Fitting an antibody to a charged surface on photosystem II extrinsic protein V

How does an antibody grip a surface where small nonpolar patches lie among acids, bases and amides? This site on photosystem II extrinsic protein V from Cyanidium caldarium poses that problem. Its polar groups are comfortable in water, so a binder that covers them must repay the lost hydration with hydrogen bonds, ion pairs or close packing. All structures and outcomes here are computed predictions, unverified by experiment.

Target sequence: IEVAKDTNGGILNIAPEQLKRGKRLFNSHCSSCHVGGITKTNPNIGLDLESLSLATPPRNNLDALVDYMKNPTTYDGSESIAQIHPSIASSDIFPKMRDLSEDDLYAIAAHILTQPQIQAEKWGGGKIYYTKRSM

Starting antibody Fv: VH: EVQLVQSGAEVKKPGSSVKVSCKASGGTSDNYYVSWVRQAPGQGLEWMGAIISKYGSTNYAQKFQGRVTITADESTSTAYMELSSLRSEDTAVYYCARLDSFEDLNLYWGQGTLVTVSS VL: NFMLTQPHSVSESPGKTVTISCTRSSGSIIRAYVQWYQQRPGSAPTTVIYESTKRPSGVPDRFSGSIDSSSNSASLTISGLKTEDEADYYCQSYDFRHSSTIFGGGTKLTVL

A model of the two together, with the target as the first chain:
Amino acid sequence: IEVAKDTNGGILNIAPEQLKRGKRLFNSHCSSCHVGGITKTNPNIGLDLESLSLATPPRNNLDALVDYMKNPTTYDGSESIAQIHPSIASSDIFPKMRDLSEDDLYAIAAHILTQPQIQAEKWGGGKIYYTKRSM
Amino acid sequence: EVQLVQSGAEVKKPGSSVKVSCKASGGTSDNYYVSWVRQAPGQGLEWMGAIISKYGSTNYAQKFQGRVTITADESTSTAYMELSSLRSEDTAVYYCARLDSFEDLNLYWGQGTLVTVSS
Amino acid sequence: NFMLTQPHSVSESPGKTVTISCTRSSGSIIRAYVQWYQQRPGSAPTTVIYESTKRPSGVPDRFSGSIDSSSNSASLTISGLKTEDEADYYCQSYDFRHSSTIFGGGTKLTVL
């Protein structure tokens, strides 16, 4: 399964071994807030490709998601949120983040970016329903 | 259990192409992954590439990029590997190896197909 | 790509225990999935260990797999060695950064 690696047209092919690794790590480190690709604290900004693409910087590629997990920011990219979001930079507050290698972060990112092809609209909590409530 | 049956041995001339088939029986998933691995006489295992059948996504080893084409026919549960511009160094046993799901990384192996490239 | 390095050959007597190592040259092996394949002479490979420690149905429990983070290696251990265990053994893992399946060079096990 192919995903965007970076903003320069780079592509990486994700094999079953990495899909399984990423799924396990996502479930153990992320799914308490992000099960099914949602964000429980803000359902309007999930892990679907549209929400990731509209972030600043865009987070719809492997490198950018890994960067987010190292040092998370607000959606507009203006400030660090490491004090309130699990990350490598805040592993003193969120100790589960200490056991993640860079390869582990890439595996999590690969899980996130492959789910739109695997689960389609189910990934991100059926985004259409959230946006249509405001119409 | 998944069982894999490959096409029979072939003798080819240099510069020609070969297409090896790998038919599965007993498989239950439409998300299966098929990898192709070859073994030259007296040598180790060499990965050539793979396909995920449901997505048609292929991945090739750099060494074989441009010479190998891997395809799958879901209606017959058959994967294919085609190697073009054959050389004497391509003489090997060609194996397919299959996963039925992404949840269980246990590969099932075909019996192998001997391809001999000689003048 | 990283490399997986195996000893070229190992030998041991029936009833004893042998360990075959598989050392990864770069990047961590700790949460990687490592597979082990047995290939008897003239036969196709068969899976004896997958996901580093799991046995397929029908593989005897005297086959076990492990990971050692300090040496960055996987190991296949065969206890109660039998003459039928004489084969070539390959480890395998996936190189995510190059989208590549990596095999070790193989180990010939001789049972004397």

Antibody residues are marked HC (heavy chain) or LC (light chain), and unmarked residues belong to the target. Numbering runs sequentially along each chain. Each mutant is compared with the parent, the best design so far.

1. What happens with HC Ile52Thr/Glu103Gln and LC Arg31Ser? Result: the combination is predicted to be harmless but no improvement, and the parent stays. HC Gln103, in CDR-H3, keeps its backbone hydrogen bond to Lys20 but loses the salt bridge to Lys23. In CDR-L1, LC Ser31 trades arginine's salt bridge to Asp104 and bond to the Asp99 backbone for hydrogen bonds to Arg21 and Asp103. HC 52 only grazes the target either way. The new bonds may offset the lost ion pairs.

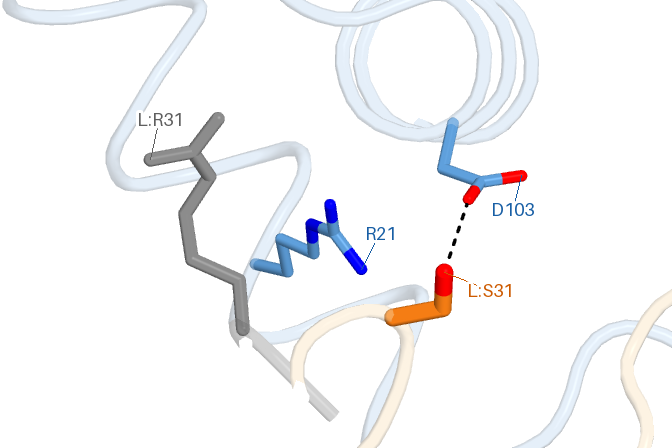
LC Arg31Ser is shown near target Arg21 and Asp103, with the old side chain gray, the new one orange and target residues blue. In every panel, a dashed line is a polar contact in that particular model; the text goes by what most predictions agree on, which may be fewer bonds.

2. How does LC Ser28Asn/Ile30Lys/Arg31Ser fare? Result: it comes out slightly ahead in the prediction and becomes the parent. LC Ser31 again exchanges contacts with Asp99 and Asp104 for hydrogen bonds to Arg21 and Asp103, while LC Asn28 and LC Lys30 make no lasting contact. A small hydroxyl may suit this acidic patch, but the three substitutions share the credit.

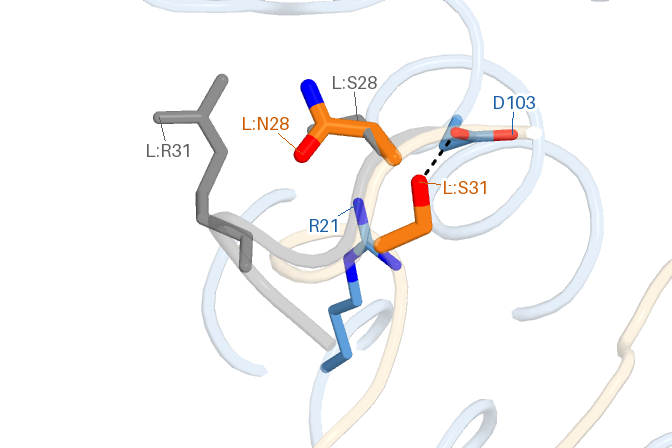
LC Arg31Ser and LC Ser28Asn are shown with target Arg21 and Asp103.

3. What follows from HC Phe102Tyr with LC Glu51Trp/Tyr94Lys? Result: the mutant is far less likely to bind, by the model. In the parent, HC Phe102 rests against Pro16 and Leu19, LC Glu51 pairs with Lys20, and LC Tyr94 covers Ala15. The mutant docks differently, with HC Tyr102 at Pro95, Lys96 and Asp99, LC Trp51 on Ile93, and LC Lys94 paired with Asp92. Changing nonpolar contacts and charges together probably spoils the match to the original site.

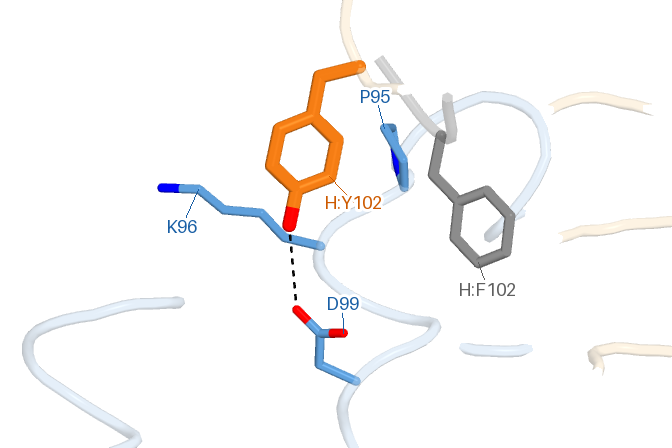
HC Phe102Tyr is shown with target Pro95, Lys96 and Asp99.

4. What about HC Ile52Thr/Glu103Gln with LC Tyr94Val? Result: this set is predicted to stabilize the complex and is carried forward. LC Val94, in CDR-L3, touches Glu17 as well as Ala15. HC Thr52, in CDR-H2, now hydrogen-bonds to Asn13, which isoleucine's side chain cannot do, and HC Gln103 again gives up Lys23. The same HC pair brings no net gain in mutant 1, so the compact valine may help the loops settle, although the different backgrounds prevent a firm attribution.

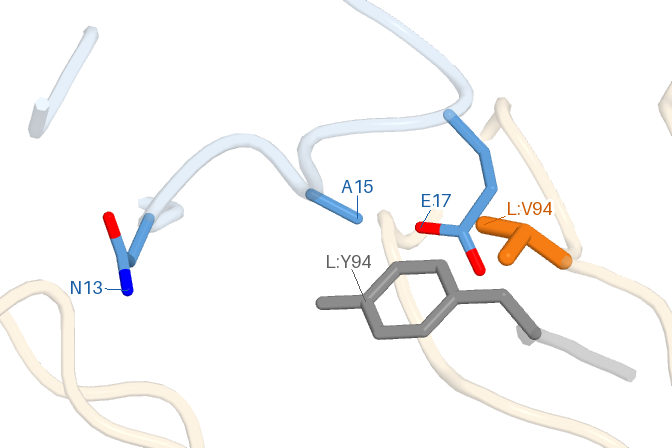
LC Tyr94Val is shown with target Asn13, Ala15 and Glu17.

5. What do HC Tyr33Val/Tyr55Lys and LC Ser31Tyr do? Result: they are predicted to be severely damaging. In the parent, HC Tyr33 lies over Ala15 and Pro16, HC Tyr55 meets Ile1, and LC Ser31 now hydrogen-bonds to Arg21, Ser101 and Asp104. The mutant cannot be placed reliably, so its contacts are unknown. Losing two packing rings, crowding the serine's niche, or both could be responsible.

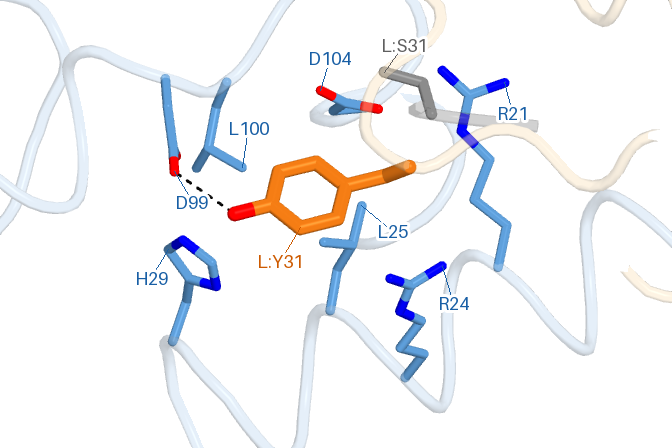
LC Ser31Tyr is shown with target residues including Arg21, Leu25 and Asp104.

6. Where does LC Ser31Tyr/Val94Tyr/Phe96Leu land? Result: it falls far behind in the prediction. The parent's LC Phe96, in CDR-L3, spans two target helices, touching Glu17, Gln18 and Arg21 on one and Asp103 and Ala107 on the other. This mutant shrinks that side chain while enlarging two small ones at the interface. No dependable arrangement emerges, and the blame cannot be divided.

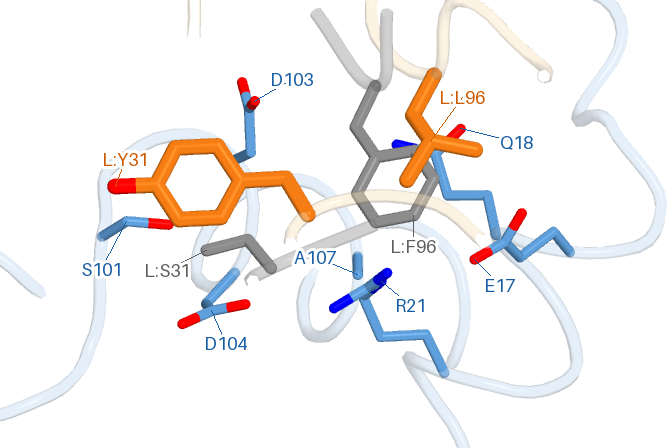
LC Phe96Leu and LC Ser31Tyr are shown with target residues including Gln18, Arg21, Asp103 and Asp104.

7. What does LC Ser31Arg do alone? Result: a slight destabilization is predicted, so serine stays. Arginine forms salt bridges with Asp99 and Asp104 and reaches Leu25, but serine's hydrogen bond to Ser101 disappears, as does the bond from HC Thr52 to Asn13. Exposed ion pairs may earn too little to pay for ordering a long side chain and disturbing contacts elsewhere.

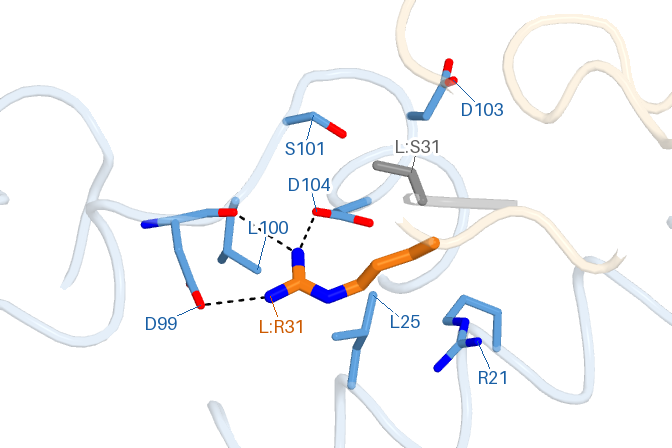
LC Ser31Arg is shown with target residues including Asp99, Ser101 and Asp104.

8. What is the effect of LC Thr101Tyr? Result: it is predicted to be slightly advantageous and joins the parent. Threonine at this CDR-L3 position has no persistent target contact, whereas tyrosine lies against Glu17 and hydrogen-bonds to it. The likely benefit is reach, since the ring carries a hydroxyl out to an acid that threonine misses.

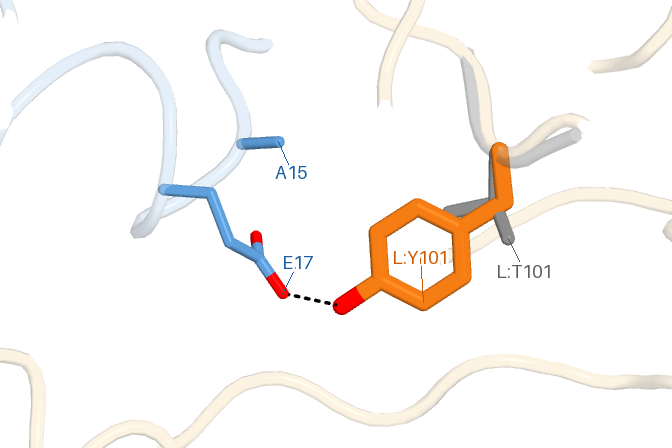
LC Thr101Tyr is shown with target Ala15 and Glu17.

9. How does HC Tyr33Leu with LC Phe96Thr/Arg97Lys compare? Result: by the model, it is much less likely to bind. HC Leu33 keeps Pro16 but loses Ala15. LC Thr96 holds Gln18 and hydrogen-bonds to Asp103, yet gives up the ring's packing against Glu17, Arg21 and Ala107. LC Lys97 stays on Tyr106 without arginine's salt bridge to Glu102. The added hydrogen bonds apparently cannot repay these combined losses.

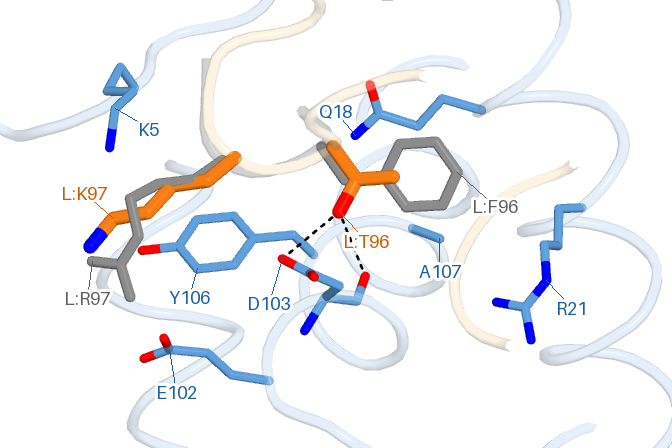
LC Phe96Thr/Arg97Lys is shown with target residues including Gln18, Glu102, Asp103 and Tyr106.

10. And LC Phe96Leu by itself? Result: it is predicted to be harmful, and phenylalanine is kept. Leucine preserves the backbone hydrogen bond to Gln18 and still touches Gln18 and Asp103, but no longer Glu17, Arg21 or Ala107. Being nonpolar seems insufficient here, and the broad, flat ring probably fills the space between the helices better.

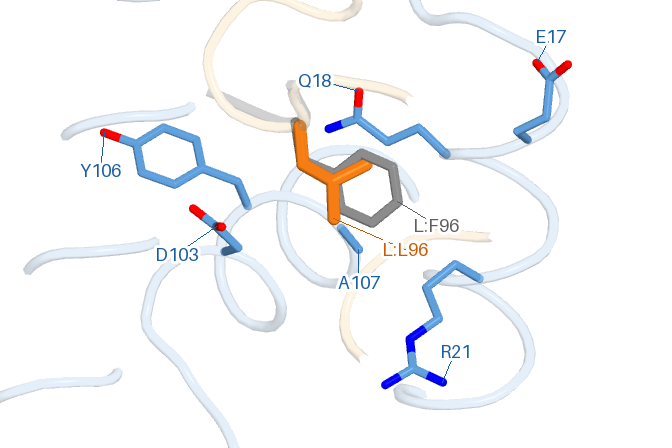
LC Phe96Leu is shown with target residues including Glu17, Gln18, Arg21 and Ala107.

11. What comes of HC Tyr33Ile with LC Ser31Trp/Val94His? Result: the trio is predicted to destabilize the complex greatly. It removes the ring over Ala15 and Pro16, replaces the hydroxyl beside Ser101 and Asp104 with a bulky indole, and puts a polar ring where valine meets Glu17. Any of these could matter, but the modelled placement is too uncertain to say which.

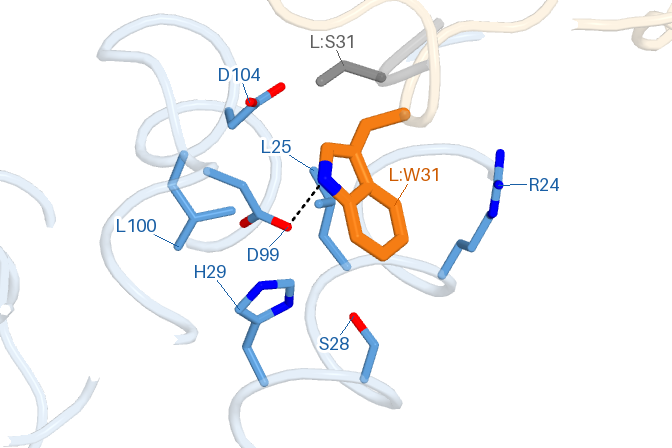
LC Ser31Trp is shown with target residues including Arg24, Leu25, His29 and Asp104.

12. What should we expect of LC Ser31Gln/Tyr33Leu/Arg97Val? Result: it is predicted to be tolerated, finishing about level, and the parent is retained. LC Leu33 covers Glu17, Lys20 and Arg21 as tyrosine does. LC Gln31 swaps serine's side-chain hydrogen bonds for packing against Arg21, Leu25 and Asp104, and LC Val97 keeps Tyr106 while losing Glu102. New links from LC Asn28 and LC Lys30 to Asp99 may compensate.

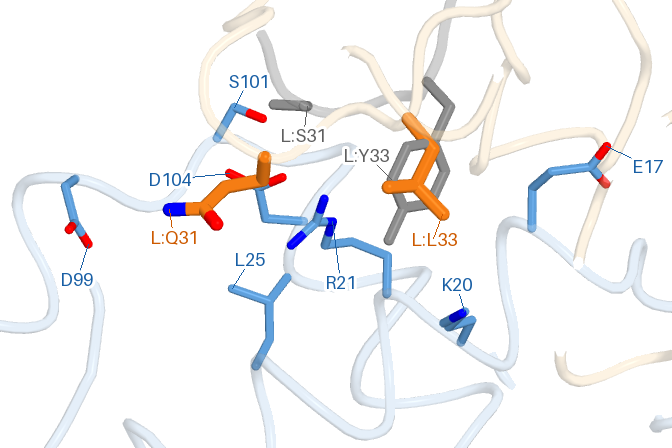
LC Ser31Gln/Tyr33Leu is shown with target residues including Glu17, Lys20, Arg21 and Asp104.

13. How does LC Phe96Lys turn out? Result: the substitution is predicted to be very harmful. The ring joining the two helices is gone, and no trustworthy complex is found. A thin, flexible lysine probably replaces little of that packing, and its charge may be costly to bury near Arg21 despite the neighboring acids.

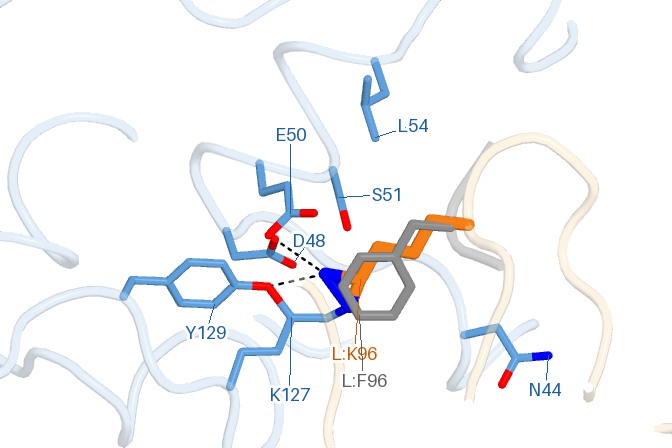
LC Phe96Lys is shown with target residues including Asp48, Glu50 and Leu54.

14. What happens with HC Tyr55Phe/Ser57Ile and LC Ser31Ile? Result: the mutant comes out far behind in the prediction. The CDR-H2 contacts persist, with HC Phe55 on Ile1 and HC Ile57 on Glu2 and Asn13. LC Ile31 loses the hydrogen bonds to Ser101 and Asp104 and presses hydrocarbon against Arg21, Asp103 and Asp104. Covering charges without a polar partner may be costly, though the contacts do not fully explain so large a drop.

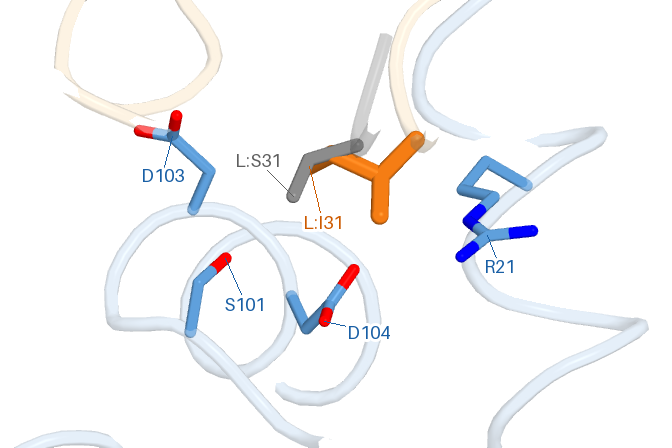
LC Ser31Ile is shown with target Arg21, Ser101, Asp103 and Asp104.

The best design overall is mutant 8, which carries HC Ile52Thr/Glu103Gln and LC Ser28Asn/Ile30Lys/Arg31Ser/Tyr94Val/Thr101Tyr. By the model, it is far more likely to bind than the starting antibody, and its interface is predicted with confidence.

Final antibody Fv: VH: EVQLVQSGAEVKKPGSSVKVSCKASGGTSDNYYVSWVRQAPGQGLEWMGAITSKYGSTNYAQKFQGRVTITADESTSTAYMELSSLRSEDTAVYYCARLDSFQDLNLYWGQGTLVTVSS VL: NFMLTQPHSVSESPGKTVTISCTRSSGNIKSAYVQWYQQRPGSAPTTVIYESTKRPSGVPDRFSGSIDSSSNSASLTISGLKTEDEADYYCQSVDFRHSSYIFGGGTKLTVL

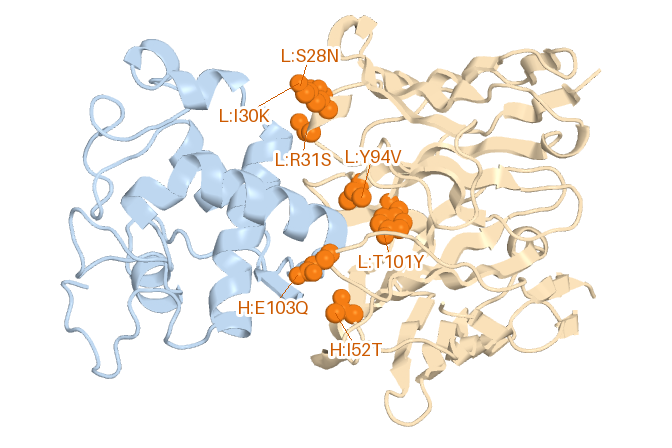
The whole final complex is shown with the target pale blue, the antibody pale orange and side chains that differ from the start as orange spheres.

So what does this target want from a binder? Most clearly, the predictions favor phenylalanine at LC 96, lying between the helices that carry Gln18 and Ala107. They slightly prefer tyrosine to threonine at LC 101, where it reaches Glu17, and serine to arginine at LC 31, beside Ser101 and Asp104. Compact LC Val94, HC Thr52 bonded to Asn13 and neutral HC Gln103 are favored as a group.

Around these, the modelled interface covers Pro16 and its neighbors with HC Tyr33, HC Leu99, HC Phe102 and HC Leu105, and pairs LC Glu51 with Lys20, although none of these is tested alone. LC 33 and LC 97 appear more forgiving, accepting aliphatic side chains in one combination that preserves their packing.

The predictions argue against shrinking or charging LC 96. They also suggest caution with tyrosine, tryptophan or isoleucine at LC 31 and with removing the HC Tyr33 ring, changes seen only in combinations that fare badly. For all the charge on this surface, extra salt bridges do not ensure a better prediction, and well-fitted rings and well-placed hydroxyls seem to count for more.